Editing a minibinder against a putative Fe-S-cluster oxidoreductase

The site on this putative Fe-S-cluster oxidoreductase from Archaeoglobales poses a problem of mixed chemistry. It is built mostly from loops, where acidic side chains and exposed backbone lie beside tyrosine, proline and leucine. A binder has to accommodate charged, polar and greasy groups together. All structures and binding effects described here are computed, not measured.

Target sequence: MRIDCRIDGEFCGKCCYETEMPLSKSDIERITSLGYNESEFAVEVNGVKQLRNVDGRCFFLEDNICTIYPYRPEGCRIYPFIYDEERDRIIVDEICPKKDEIERSISHEEIKKIFNRLIRLIKEIYG

The starting binder is a 65-residue design with two helices joined by a loop: NNMSEFEEFKEFVKETIEILKLFEKNIKYAMAKRGEESERLQRALEITQEEIKEFEEELEELENA

Predicted starting complex, target first:
């Protein structure tokens, strides 16, 4: 299932405000290979590297555009699906304006694939 | 078979170029709407254009193979 992150023909960008998106080593390597310095776009919080915010929004967000969209972190590719530790399952982030549409349209097989992808990412980051 | 994998890779390169060109268009549109220059948008444009160039060179090599 491909999620259309556009609202009224424009990129939504809501997930990029006050982001706490953790970064894997692979994410960092992919982005640095484009010519960005890690210190520009990442910060370490509690031992985990995550996207840096500038003025309350992701470093890469400019004019409601992700300036590295084709190369964005794995967590941003999986978003709006996030891991709910309390219930040990994936959920759709409440801030996503397409939450209800996604929950109604997604198949059980798609959920299993997303869960496995998310678990693999979590292990790579927190491992 | 190797021909199927070669054709799949060539198609992946073509699709990647299309995605990057659409992204380039979106960057240029955002830049045209601003009243001032943005270093982040300019940097993203330059990176995207270099990536397009590299993939177009790869496609040319694949089509001449």
């Amino acid at each position: 299932m491909r999620i259309d992150c556009r609202i009224d023909g424009e990129f939504c960008g809501k997930c990029c405000y006050e982001t706490e998106m953790p970064l894997s080593k692979s994410d960092i390597e992919r982005i640095t290979s484009l010519g960005y310095n890690e210190s520009e776009f990442a910060v370490e919080v509690n031992g985990v590297k995550q996207l840096r915010n500038v003025d309350g929004r992701c470093f890469f967000l400019e004019d409601n555009i992700c300036t590295i969209y084709p190369y964005r972190p794995e967590g941003c590719r999986i978003y709006p699906f996030i891991y709910d530790e309390e219930r040990d399952r994936i959920i759709v982030d409440e801030i996503c304006p397409k939450k209800d549409e996604i929950e109604r349209s997604i198949s059980h097989e798609e959920i299993k694939k997303i869960f496995n992808r998310l678990i693999r990412l979590i292990k790579e980051i927190y491992g | 078979n190797n021909m199927s994998e070669f054709e799949e890779f060539k198609e992946f390169v073509k699709e990647t170029i299309e995605i990057l060109k659409l992204f380039e268009k979106n960057i240029k549109y955002a830049m045209a709407k601003r009243g001032e220059e943005s270093e982040r948008l300019q940097r993203a444009l330059e990176i995207t254009q270099e990536e397009i160039k590299e993939f177009e060179e790869e496609l040319e090599e694949l089509e001449n193979a």

Edits are always to the binder, and each variant is compared with the template, the best design so far.

1. R40H changes a helix 2 arginine that forms a salt bridge with target E62 and hydrogen-bonds to the backbone of target F59, though it lies near the like charge of target R57. Predicted binding is weaker. The variant has no reliable pose, but a short, mostly neutral histidine probably lacks the reach and charge this spot needs.

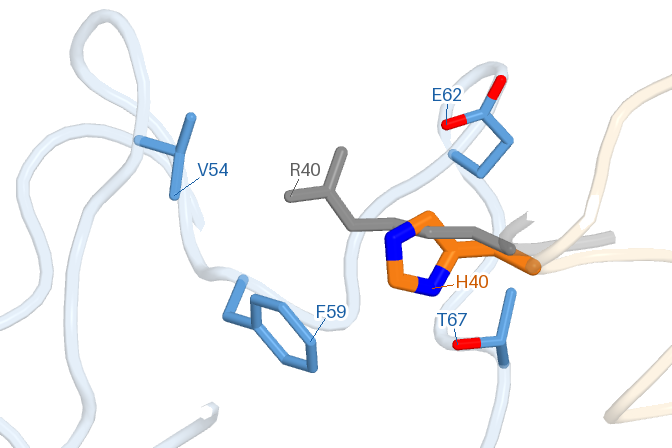
R40H near target F59 and E62, with the old side chain gray, the new one orange and target residues blue. Only one of the repeated predictions is pictured each time, with dashes for its possible hydrogen bonds; a bond that most other predictions lack is treated as absent in the text.

2. I47Y replaces a helix 2 isoleucine that rests against target L34 and Y36. The variant is a far poorer predicted binder. Its placement is uncertain, and the likeliest explanation is that tyrosine is too bulky for this patch.

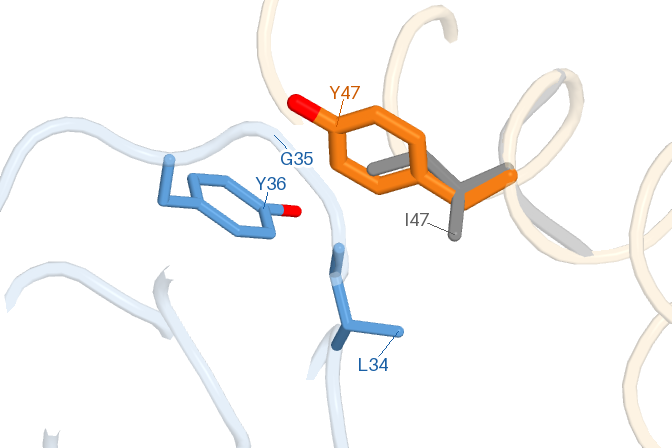
I47Y, laid onto the earlier pose, beside target L34, G35 and Y36.

3. F23Y adds a hydroxyl to a helix 1 ring that lies against target C66, T67, Y69 and P70. The edit is expected to hurt. No dependable pose emerges; the longer side chain may crowd the target loop.

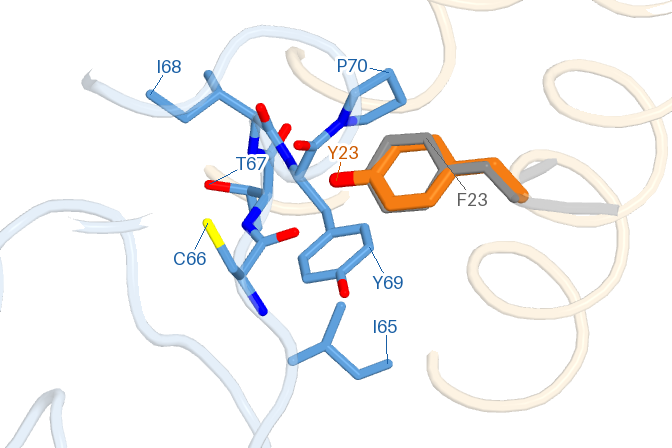
F23Y, laid onto the earlier pose, beside the target stretch from I65 to P70.

4. F23H puts a smaller, polar ring against that same loop. Predicted binding is stronger, and this becomes the template. H23 hydrogen-bonds to the backbone of target C66 and touches Y69. The pose shifts: binder E15 reaches target R2, and binder I19 and L20 meet target Y69, while L20 leaves target Y71 and binder R40 loses some packing. Histidine plausibly offers the backbone a polar partner without tyrosine's length.

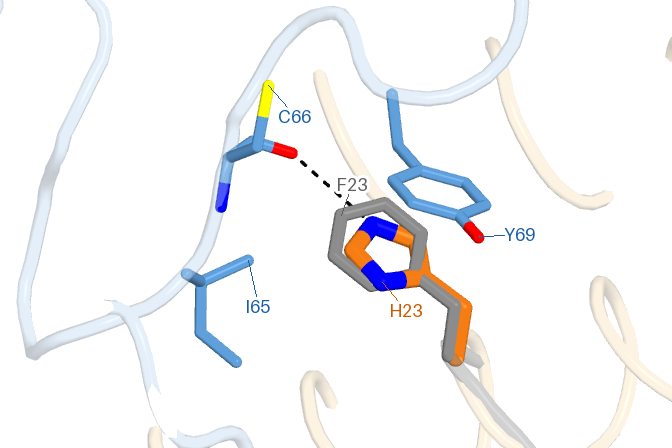
F23H near target I65, C66 and Y69, with the old binder laid onto the new pose.

5. E51M swaps out a helix 2 glutamate that touches target P70 and hydrogen-bonds to target Y71. The variant scores level with the template and is not kept. Methionine still lies against Y71, so nonpolar contact may make up for the missing hydrogen bond.

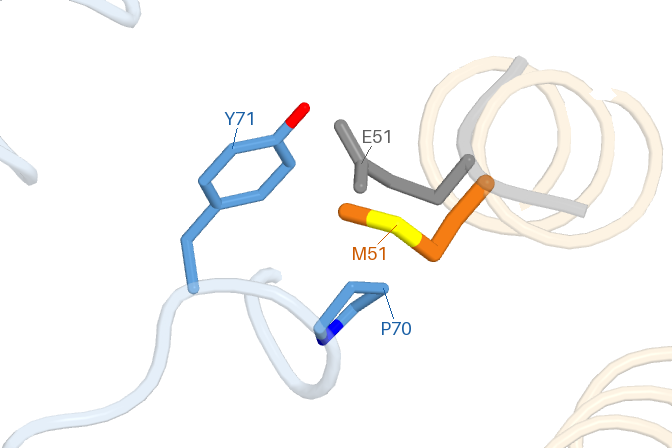
E51M beside target P70 and Y71.

6. N26H and S38D come together. In helix 1, N26 only grazes target R6, G9, F11 and I65, while S38 in the loop brushes target E62. Predicted binding is much weaker. The pose is unresolved and the edits cannot be separated, although an aspartate beside E62 could well be repelled.

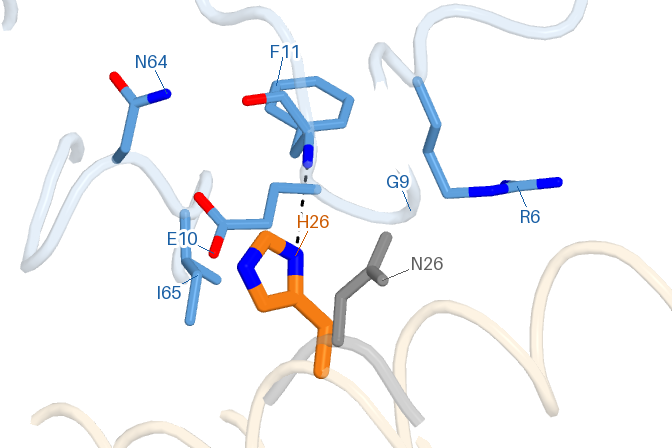
N26H among target R6, G9, F11 and I65.

7. I19L, L20N and R40K alter both helices. I19 touches target R2 and Y69, L20 touches target Y69 and P70, and R40 engages target E62 and the F59 backbone. The variant is a better predicted binder, and all three edits carry forward. L19 only skims P70, while N20 sits against P70 and hydrogen-bonds to target Y71. K40 keeps the backbone bond and lies along F59 and E62, without the salt bridge. Binder H23 moves its hydrogen bond to the backbone of target T67. The new bond from N20 may contribute, but no edit can be credited alone.

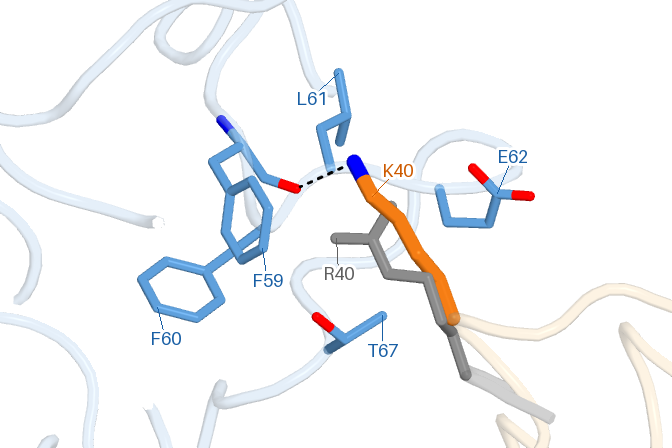
R40K beside target F59, E62 and T67.

8. S38D is now made alone, at a serine that in this template hydrogen-bonds to target E62. The variant scores far below the template. D38 loses that bond and puts negative charge near target E62 and D63. Repulsion is the likely cause, and could also account for variant 6.

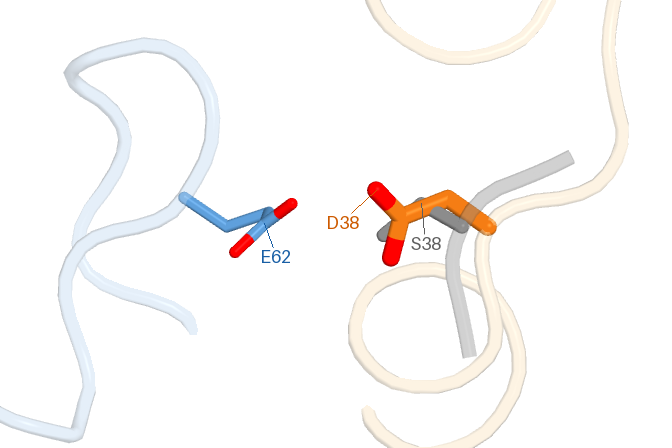
S38D next to target E62.

9. I27L changes a helix 1 residue with no lasting target contact. The edit is expected to help, and it joins the template. L27 makes only glancing contact with target I65, too little to explain the gain. Leucine's greater preference for helices may play a part.

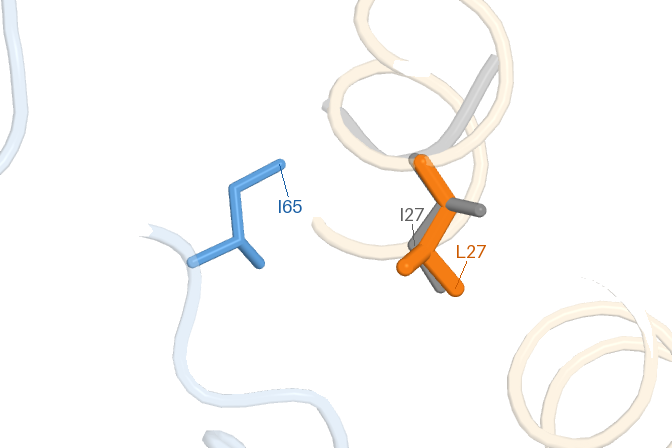
I27L near target I65.

10. L27Q makes that leucine, at the edge of target I65, polar. Predicted binding is far weaker, and no trustworthy pose is found. Since isoleucine and leucine are both tolerated, the position seems to need a hydrophobic side chain, perhaps to support the binder's own fold.

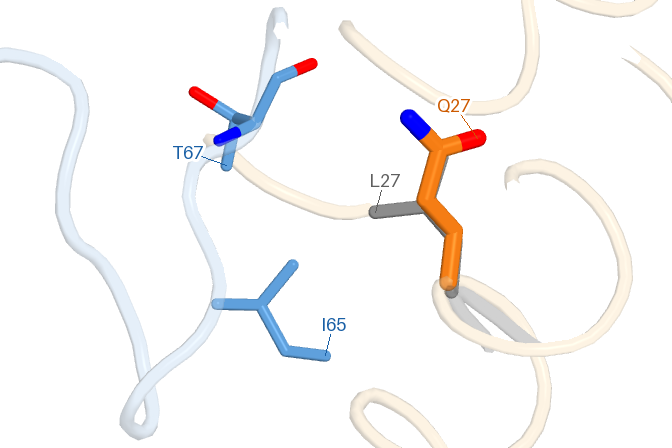
L27Q, laid onto the earlier pose, near target I65 and T67.

11. N20L, E51Q and E57K are combined. N20 and E51 each hydrogen-bond to target Y71, whereas binder E57 has no regular target contact. The variant is a poorer predicted binder. L20 and Q51 keep their packing, but neither bonds to Y71. Given the neutral result of E51M, the cost may lie in leaving that tyrosine without any such partner, though the edits are not isolated.

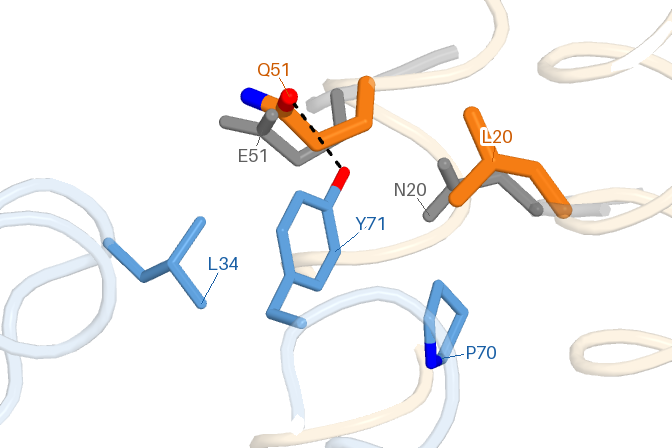
N20L and E51Q around target L34, P70 and Y71.

12. A44V enlarges a helix 2 alanine that sits against target T67. The edit is expected to hurt badly. V44 meets target L34 and Y36 instead, and the pose shifts. Helix 1 picks up contacts with target I65, I68 and Y69, but binder N20 loses target P70 and Y71. The branched side chain probably does not fit where alanine does.

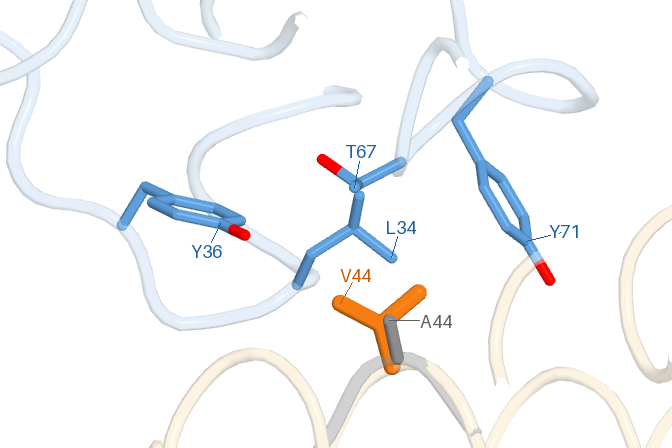
A44V among target L34, Y36, T67 and Y71, with the old binder laid onto the new pose.

13. E36S and E50R remove glutamates from the loop and helix 2, neither in sustained contact with the target. The variant scores above the template and replaces it. S36 makes no lasting contact, while R50 hydrogen-bonds to the backbone of target L34. Binder N26 also gains packing with target F11, and binder R34 with target D63. The new bond and the reduced negative charge near an acidic site are both plausible reasons.

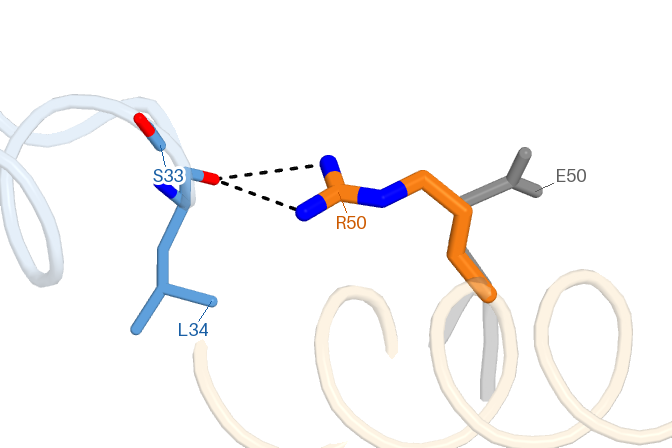
E50R beside target S33 and L34.

14. E15D and E37P change a helix 1 residue and a loop residue, neither of which now holds a target contact. Predicted binding is about the same, and the template stays. Neither replacement engages the target, and the loop appears to tolerate proline here.

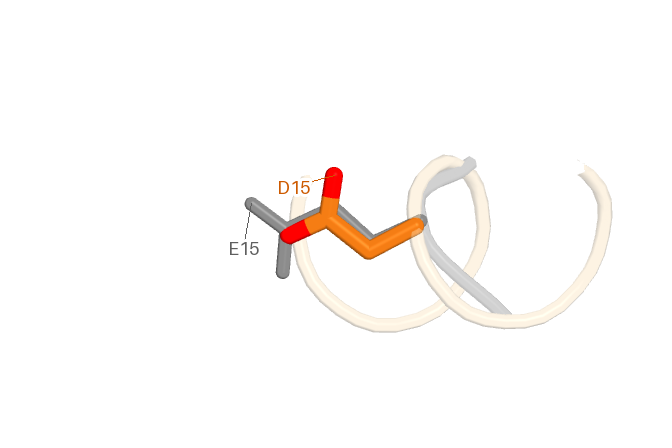
E15D, with no target residue close enough to draw.

15. V13T in helix 1 and E58R in helix 2 also fall outside the interface. The pair is expected to make little difference and is not kept. Neither new side chain engages the target, which suggests that adding positive charge just anywhere is not enough.

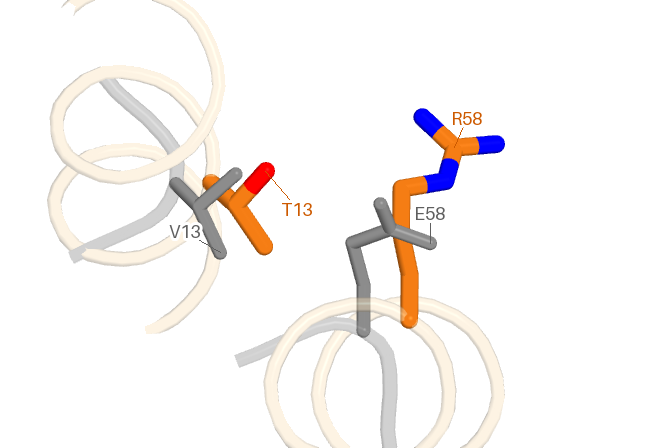
V13T and E58R, with no target residue close enough to draw.

16. S4T adds a methyl group near the start of helix 1, away from the target. The variant scores alongside the template, which stands. T4 stays clear too, and binder N26 loses its contact with target F11 at no evident cost.

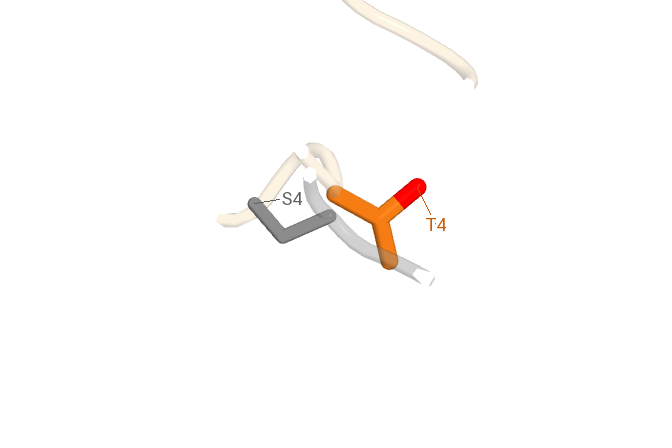
S4T, with no target residue close enough to draw.

17. L19I and K33R are conservative helix 1 edits, where L19 now rests on target P70 and K33 brushes target E10. The variant is a comparable predicted binder and is not adopted. Both replacements reproduce those contacts, probably because their chemistry changes so little.

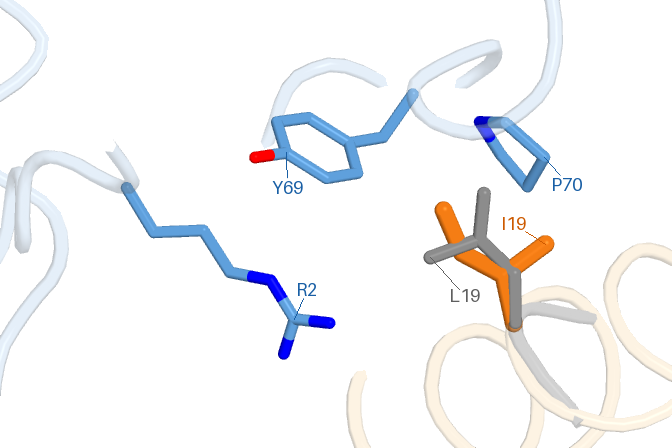
L19I near target R2, Y69 and P70.

18. L41N and E51D both fall in helix 2. L41 leans on target E62, and E51 touches target L34 and Y71, hydrogen-bonding to the latter. Predicted binding is much weaker. N41 stays against E62 and adds a hydrogen bond to target D63, while D51 keeps the Y71 bond but loses its packing. Lost nonpolar contact may outweigh the extra bond, though either edit could be responsible.

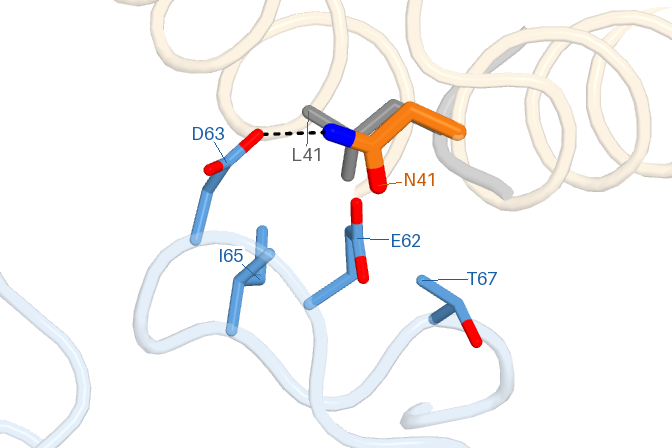
L41N among target E62, D63, I65 and T67.

19. R34K and L41A change the loop arginine that forms salt bridges with target E62 and D63, and the leucine against E62. The variant scores far below the template. K34 touches D63 without the salt bridges, A41 hardly reaches E62, and binder K40 loses its packing there. A looser hold on the acidic loop is the likely cause, but the blame cannot be divided.

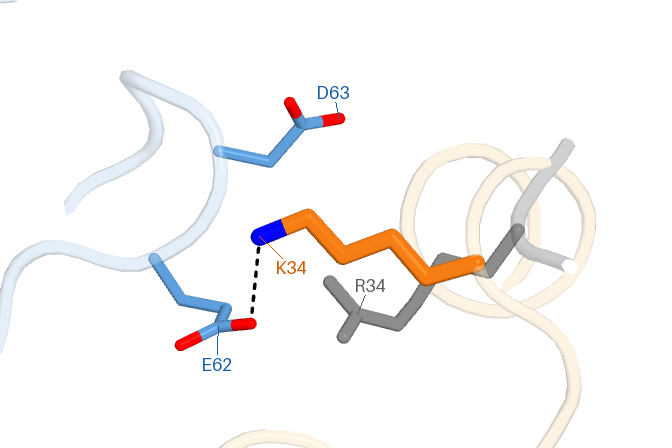
R34K beside target E62 and D63.

The best design is variant 13, which carries I19L, L20N, F23H, I27L, E36S, R40K and E50R. It is a far better predicted binder than the start, and its interface is modelled with confidence.

Final sequence: NNMSEFEEFKEFVKETIELNKLHEKNLKYAMAKRGSESEKLQRALEITQREIKEFEEELEELENA

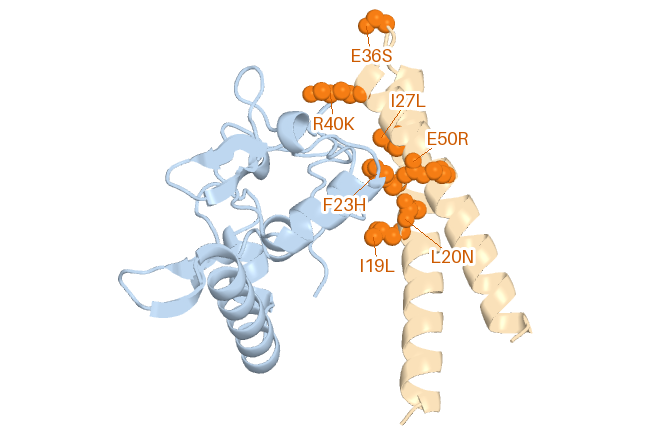
The final complex, with the target pale blue, the binder pale orange and side chains that differ from the start as orange spheres.

Around target E62 and D63, the predictions favor arginine at binder position 34, serine at 38, lysine or arginine at 40 and leucine at 41, though the evidence for 34 and 41 comes from combined edits. Along the target stretch from T67 to Y71, they favor histidine at binder position 23, a small alanine at 44 and a hydrogen-bond partner for Y71, supplied by binder N20 and E51. Near target L34 and Y36, they favor isoleucine at binder position 47, flanked in the best design by R43 and R50, which bond to the target backbone. Binder position 27 does best with leucine. The predictions disfavor an acid at 38, histidine at 40, glutamine at 27 and added bulk at 23, 44 or 47.